# Mutating a minibinder against an AcrR-family regulator

Our target is an AcrR-family DNA-binding transcriptional regulator from Microbacteriaceae.

Target sequence: MVFCMTNTVGVRGPRGSYAKTRERRRAIAEAALEIVLEKGHRSLITAEVAQRAGLSEPGVLYHFPTKDDLLLAALRLSDEHEWSTMPLGESVRRAPARAAESLSRINVVRLHTAMFGESSDPAHPAHEYFKERWRAGDERMVQSIERLQAVGVVDRAIAPYRASRWIHTAWEGLQLQWLAEQDFDIAVELQSLIERILGVSMAEIDRATERSD

Starting binder: RRDFARRMRDAARELVRAVNGGDDDDLDDLEDLDDDDDREAIIERLYELRKSSNGGDERIEELFQEVIKIFNQALREEFDEDDPDGIDAFFS

Structure prediction before any mutation:
Amino acid sequence: MVFCMTNTVGVRGPRGSYAKTRERRRAIAEAALEIVLEKGHRSLITAEVAQRAGLSEPGVLYHFPTKDDLLLAALRLSDEHEWSTMPLGESVRRAPARAAESLSRINVVRLHTAMFGESSDPAHPAHEYFKERWRAGDERMVQSIERLQAVGVVDRAIAPYRASRWIHTAWEGLQLQWLAEQDFDIAVELQSLIERILGVSMAEIDRATERSD
Amino acid sequence: RRDFARRMRDAARELVRAVNGGDDDDLDDLEDLDDDDDREAIIERLYELRKSSNGGDERIEELFQEVIKIFNQALREEFDEDDPDGIDAFFS
């Protein structure tokens, strides 16, 4: 076993520049996300992002030319944090708890729903991001459903991609309704819809998961 | 891709000429556009030049937006090709 240092007499140029660019873009995204969490996305201005990131305003504009670019960077960073903690195959079981957890970050939920609507325009900088986000989410949800079908908990007659679409549709619609009034338990409603779509209770899913232990 | 260096140079020169009334007497700094630090410094200089021209000049503003767009496109092309931690890695 050879521990390769990769610093065999430096190719410093492109790799060094890339590392610096990545650090600057991350610092900018972190500053933008902080402002969103504290004040909401409508309050974000480039000058404040620059101040918090330790960069000049033109330096921020070089990396993120528009407010929408900055907001997308904040959303992507927030999504990175959320997705890094999601176990593969757990999407069905974890969805109601994830929905409840999202309420502690209402300003990110507001940013998500606003930008999702705007991203339907192919010219919007978030268009490709939301396409990829949907694809990745569908793949994880389908995998979760298929695992439950394999152990006999979910009926094999259920089409996993159709069920996934309905579950994601329910989630997005519930978020929009909840943001208007906050007068229902979004996790309970999402769980009920998942149970109806899959034809099984979450209790049945939990028992099957425990037996596999 | 190689087209970006020429486009960046041309766009920056057009902005300098517009601000200086046709005089483009300080364009030597545009020679090295391969380093992000140099590009950021050039953007900072052009941003200050735009401010000195008073932001009410529509042509100056349009030229500055074009400069920003071209520089950012060059960054995105290079970042995507050389970034192993890009969006695909994030979602995988």
């Amino acid at each position: 076993m050879v521990f390769c240092m990769t610093n065999t007499v430096g190719v410093r140029g492109p790799r060094g520049s890339y590392a610096k660019t990545r650090e600057r873009r991350r610092a900018i995204a972190e500053a933008a996300l902080e402002i969103v969490l504290e004040k909401g996305h409508r309050s974000l201005i480039t000058a404040e992002v620059a101040q918090r990131a330790g960069l000049s305003e033109p330096g921020v504009l070089y990396h993120f030319p528009t407010k929408d670019d900055l907001l997308l960077a904040a959303l992507r960073l927030s999504d990175e944090h959320e997705w890094s903690t999601m176990p593969l195959g757990e999407s069905v079981r974890r969805a109601p708890a994830r929905a409840a957890e999202s309420l502690s970050r209402i300003n990110v939920v507001r940013l998500h729903t606003a930008m999702f609507g705007e991203s339907s325009d192919p010219a919007h900088p978030a268009h490709e991001y939301f396409k990829e986000r949907w694809r990745a989410g569908d793949e994880r949800m389908v995998q979760s459903i298929e695992r439950l079908q394999a152990v006999g908990v979910v009926d094999r007659a259920i089409a996993p991609y159709r069920a996934s679409r309905w579950i994601h549709t329910a989630w997005e619609g519930l978020q929009l309704q909840w943001l208007a009034e906050q007068d229902f338990d979004i996790a309970v409603e999402l769980q009920s819809l998942i149970e109806r779509i899959l034809g099984v209770s979450m209790a049945e899913i939990d028992r099957a998961t425990e037996r596999s232990d | 891709r190689r087209d970006f260096a020429r486009r960046m140079r041309d766009a920056a020169r057009e902005l300098v000429r517009a601000v200086n009334g046709g005089d483009d007497d300080d364009l030597d700094d545009l020679e090295d556009l391969d380093d992000d630090d140099d590009r950021e410094a050039i953007i900072e200089r052009l941003y200050e030049l735009r401010k000195s021209s008073n932001g009410g000049d529509e042509r100056i503003e349009e030229l500055f937006q074009e400069v920003i767009k071209i520089f950012n496109q060059a960054l995105r092309e290079e970042f995507d090709e050389d970034d192993p931690d890009g969006i695909d890695a994030f979602f995988s």

Every structure and binding outcome here is a computed estimate, and none has been measured.

## 1. Positions 35 and 91

We begin with D to T at position 35 and F to L at position 91. Modelled with the target, this variant is seemingly a much weaker binder. Both residues sit in loops: D35 only grazes target S17, while F91 lies against target W83, Y129, E132, R133 and A136. The variant finds no reliable pose, and we cannot separate the two mutations. The starting design remains our reference, the best so far.

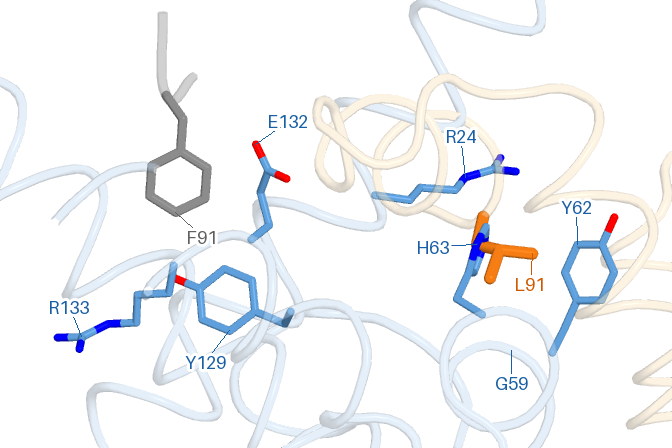
F to L at position 91, overlaid on the earlier pose with target Y129, E132 and R133 in view; old side chains are gray, new ones orange and target residues blue. Only one of the repeated predictions is pictured each time, with dashes for its possible hydrogen bonds; the text follows the consensus of the predictions, so the two can differ.

## 2. Positions 83 and 92

Next come D to N at position 83 and S to T at position 92. The pair seems to diminish predicted affinity sharply. Of these loop residues, D83 has no lasting contact and S92 just brushes target R140, so the contacts don't explain why the variant cannot be placed confidently. We keep neither.

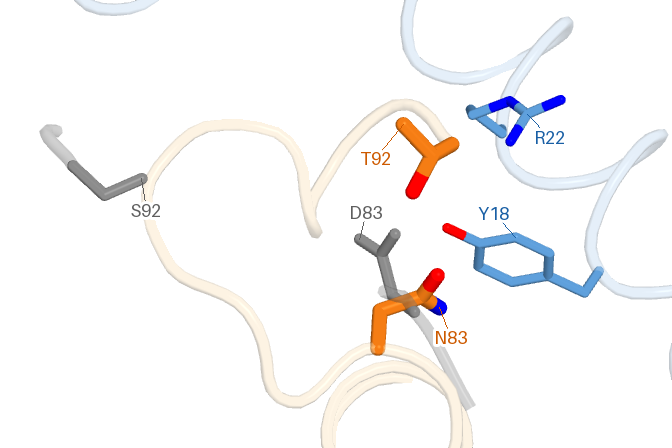
D to N at position 83 and S to T at position 92, overlaid on the earlier pose, with target Y18 and R22.

## 3. Position 7

Following R to A at position 7, the binder is predicted to bind more strongly. Neither side chain, in helix 1, holds a contact with the target. The pose shifts, however, and binder E78 gains a hydrogen bond to target Y18, so the benefit is probably indirect. This becomes the reference.

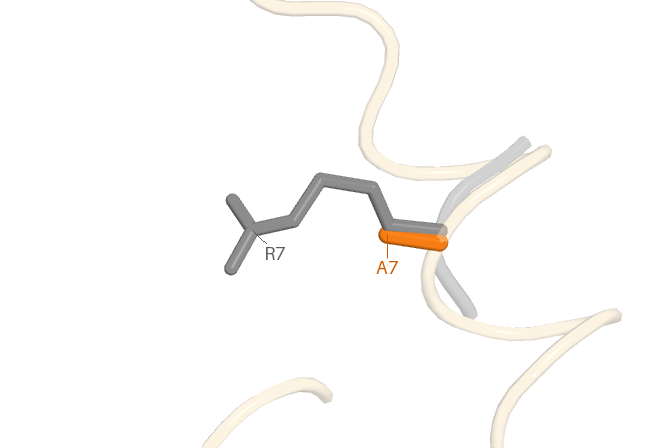
R to A at position 7, with no target residue near enough to draw.

## 4. Position 24

Under D to V at position 24, computed affinity goes down steeply. This loop aspartate makes no regular contact, yet with valine there is no dependable pose. Perhaps a branched, hydrophobic residue disturbs the binder's own loop. We keep D24.

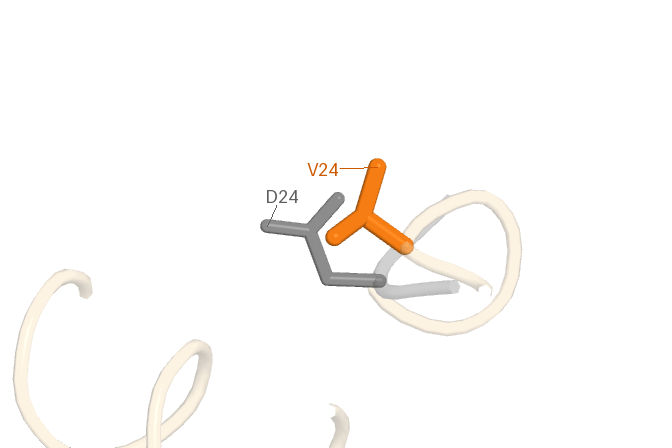
D to V at position 24, overlaid on the earlier pose, with no target residue within drawing range.

## 5. Position 47

Y to W at position 47 leaves the modelled hold on the target tighter. From helix 2, tyrosine hydrogen-bonds to target E57 and rests on P58. Tryptophan gives up that bond but covers target E57, P58 and L61. Its broader ring plausibly buries more nonpolar surface, and we carry it forward.

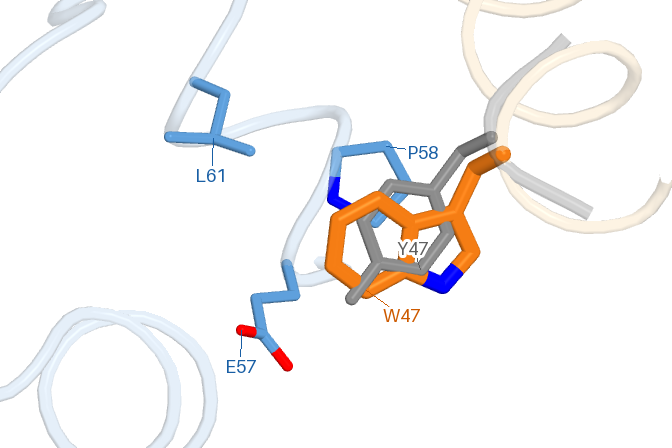
Y to W at position 47, with target E57, P58 and L61.

## 6. Position 90

With F to L at position 90, the modelled variant is seemingly no different as a binder. In the tail loop, phenylalanine touches target D79, E80 and W83. Leucine keeps the first two, and binder E78 loses its bond to target Y18. Apparently both lost contacts are dispensable, but with nothing gained, F90 stays.

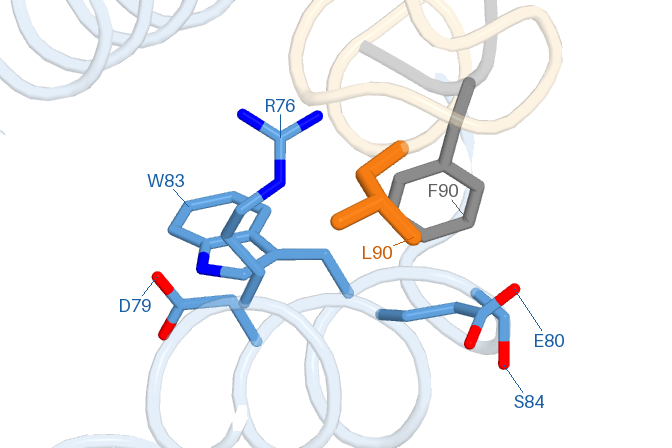
F to L at position 90, with target D79, E80 and W83.

## 7. Positions 43 and 82

Now take I to L at position 43 and D to N at position 82. Together they seem to enhance predicted affinity. In helix 2, isoleucine touches target P58 and Y62, and leucine only Y62. In helix 3, the neutral asparagine gives up a salt bridge to target R76. Binder E44 gains packing against target S56, while binder E78 loses its bond to target Y18. These mostly lost contacts hardly explain the improvement, and neither mutation can claim it alone. Both enter the reference.

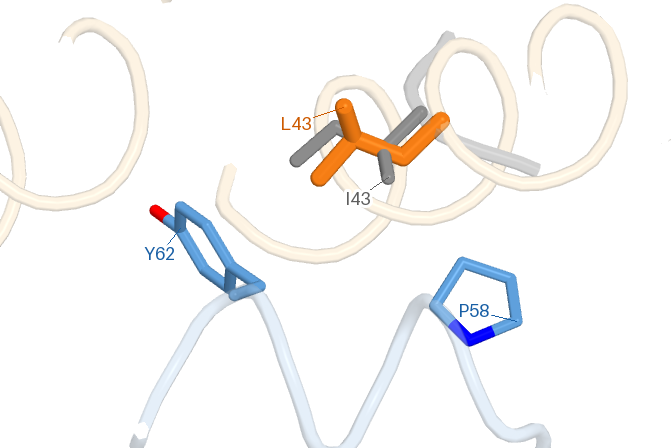
I to L at position 43, with target P58 and Y62.

## 8. Positions 82 and 84

Following N to G at position 82 and P to A at position 84, the binder is expected to bind about as strongly as before. Neither original residue has a persistent contact. Glycine skims target Y18, and the loop alanine adds no contact, which fits so little change. The reference stands.

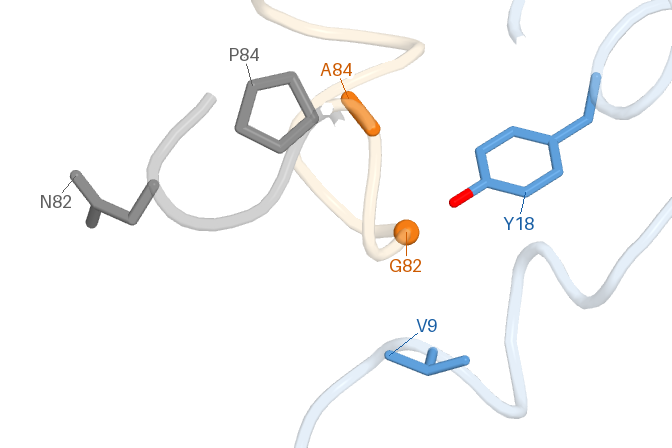
N to G at position 82 and P to A at position 84, with the old binder overlaid on the new pose beside target V9 and Y18.

## 9. Position 47

Under W to Y at position 47, predicted affinity drops a long way. The tryptophan's cover of target E57, P58 and L61 is gone, and no convincing pose remains. Notice that tyrosine served in the starting design. Now that position 43 no longer reaches target P58, the larger ring may matter more. We keep W47.

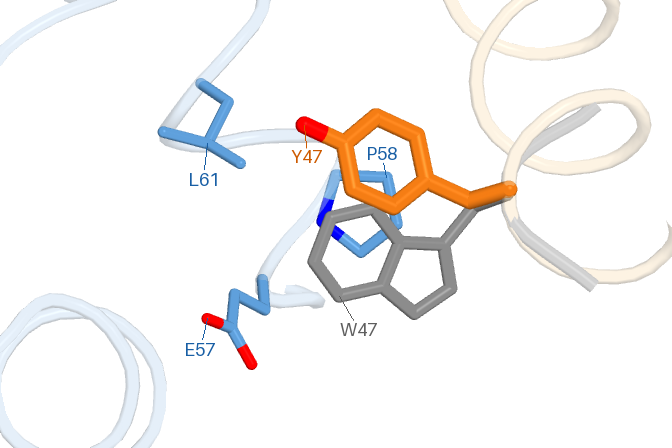
W to Y at position 47, with target E57, P58 and L61.

## 10. Positions 38 and 87

D to A at position 38 with I to V at position 87 leaves the computed hold much as it was. Position 38, in helix 2, stays out of steady contact. In the tail, valine meets target R76 and Y129 where isoleucine had no firm partner, but binder F90 loses target D79. The changes may offset each other, and neither mutation is retained.

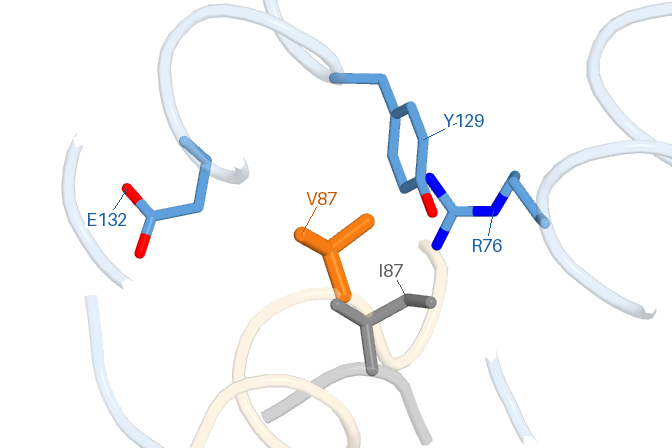
I to V at position 87, with target R76, Y129 and E132.

## 11. Position 43

With L to E at position 43, the modelled variant is seemingly a far weaker binder. Leucine lies against the ring of target Y62, whereas glutamate yields no trustworthy pose. Burying a charge there is probably costly, since it must shed its water. L43 stays.

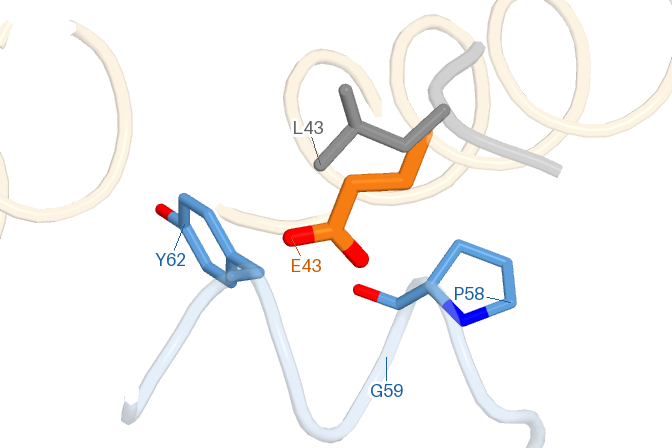
L to E at position 43, overlaid on the earlier pose, with target P58, G59 and Y62.

## 12. Position 64

F to Y at position 64 seems to diminish predicted affinity. This helix 3 residue merely grazes the target, at L61 before and P58 after. The added hydroxyl may be awkward to accommodate, though such faint contacts don't settle it. We keep F64.

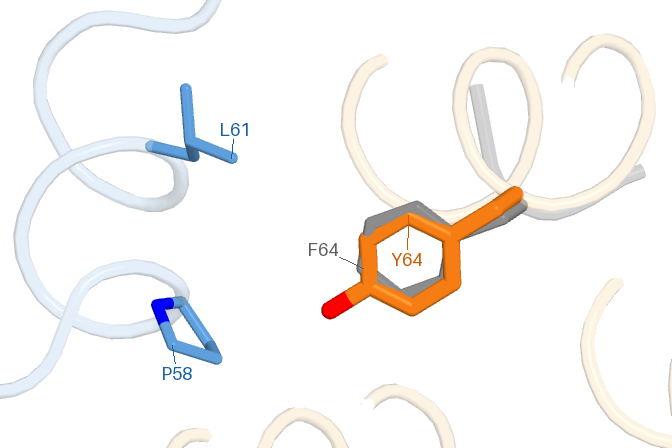
F to Y at position 64, with target P58 and L61.

## 13. Positions 40 and 91

Following E to I at position 40 and F to L at position 91, the binder is predicted to bind more strongly. In helix 2, glutamate forms a salt bridge to target R24 and a hydrogen bond to H63, and touches Y62. Isoleucine trades the polar bonds for packing on target G59 and Y62, which may suit this largely nonpolar spot.

The tail moves too. Position 91 leaves target W83, Y129, R133 and A136 for L77, while binder F90 leaves target D79 and gains R25 and R26. Leucine at 91 also featured in trial 1, so it evidently need not be harmful. We cannot divide the credit, and both mutations go forward.

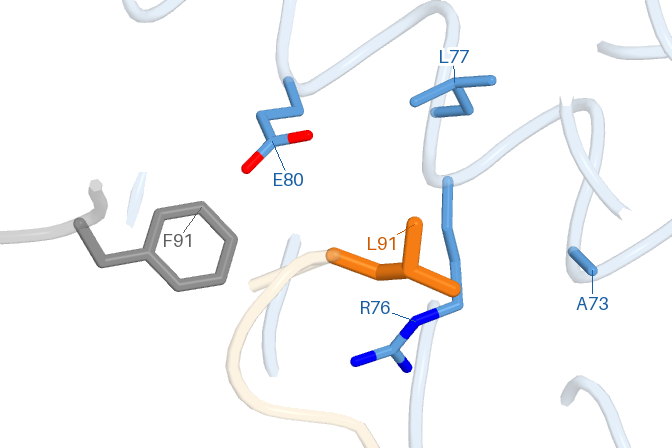
F to L at position 91, with the old binder overlaid on the new pose beside target R76, L77 and E80.

## 14. Positions 40 and 43

Under I to Y at position 40 and L to V at position 43, computed affinity goes down heavily. Yet both residues touch more: tyrosine adds target R24 and H63, and valine adds target P58. The pose shifts, and binder E78 and F79 gain contacts with target Y18 and R25, respectively. Meanwhile binder E44 loses its packing on target S56, G86 its backbone bond to target R22, and I87 its contact with target R25. The bulky ring might be levering the binder out of place, though valine could share the blame. We keep neither.

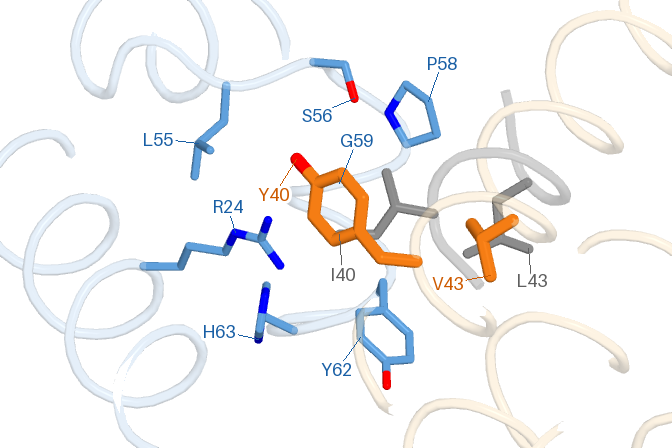
I to Y at position 40 and L to V at position 43, with target R24, P58, G59, Y62 and H63.

## 15. Position 91

L to T at position 91 leaves the predicted hold essentially as it was. Leucine rests on target L77, while the smaller, polar threonine only brushes target R22 and R26. That hydrophobic contact apparently contributes little, and the reference is unchanged.

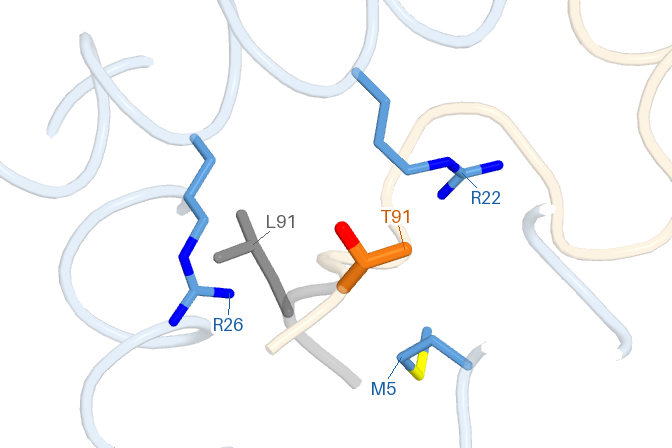
L to T at position 91, with the old binder overlaid on the new pose beside target R22 and R26.

## What the predictions favor

The best design comes from trial 13, with A7, I40, L43, W47, N82 and L91. It has a confidently modelled interface and is predicted to bind far better than the start.

Final binder: RRDFARAMRDAARELVRAVNGGDDDDLDDLEDLDDDDDRIAILERLWELRKSSNGGDERIEELFQEVIKIFNQALREEFDENDPDGIDAFLS

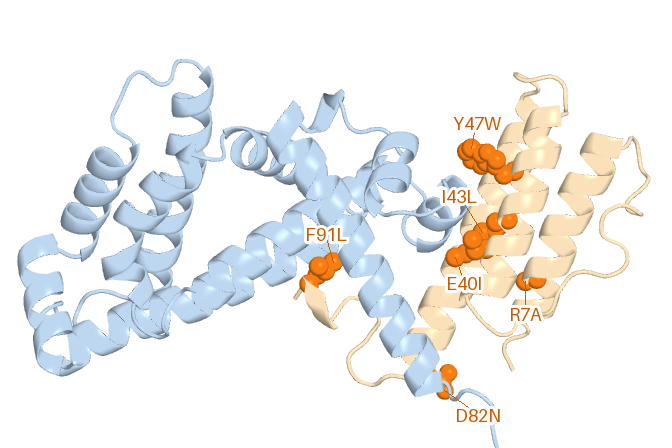
The final complex, with the target pale blue, the binder pale orange and the mutated side chains as orange spheres.

The predictions favor a hydrophobic face over the target's stretch from E57 to P65. Binder R39, I40, L43, F71 and L75 surround target Y62, W47 covers target E57, P58 and L61, and I68 meets target L61 and P65. The preferred choices are tryptophan at 47 and medium-sized aliphatic side chains at 40 and 43.

Polar partners frame that core, though none was tested alone. Binder D36, E44 and N72 supply hydrogen bonds, and binder D37, D83 and D88 pair with the target's basic K20, R24, R22 and R25. Binder F79 and N82 meet target Y18. Tail positions 90 and 91 look more forgiving.

The models argue against glutamate at 43, a return to tyrosine at 47, tyrosine at 64, valine at 24, and tyrosine at 40 combined with valine at 43. They also caution against judging a mutation only by what it touches, since extra contacts can accompany weaker predicted binding, and residues away from the interface can change the pose.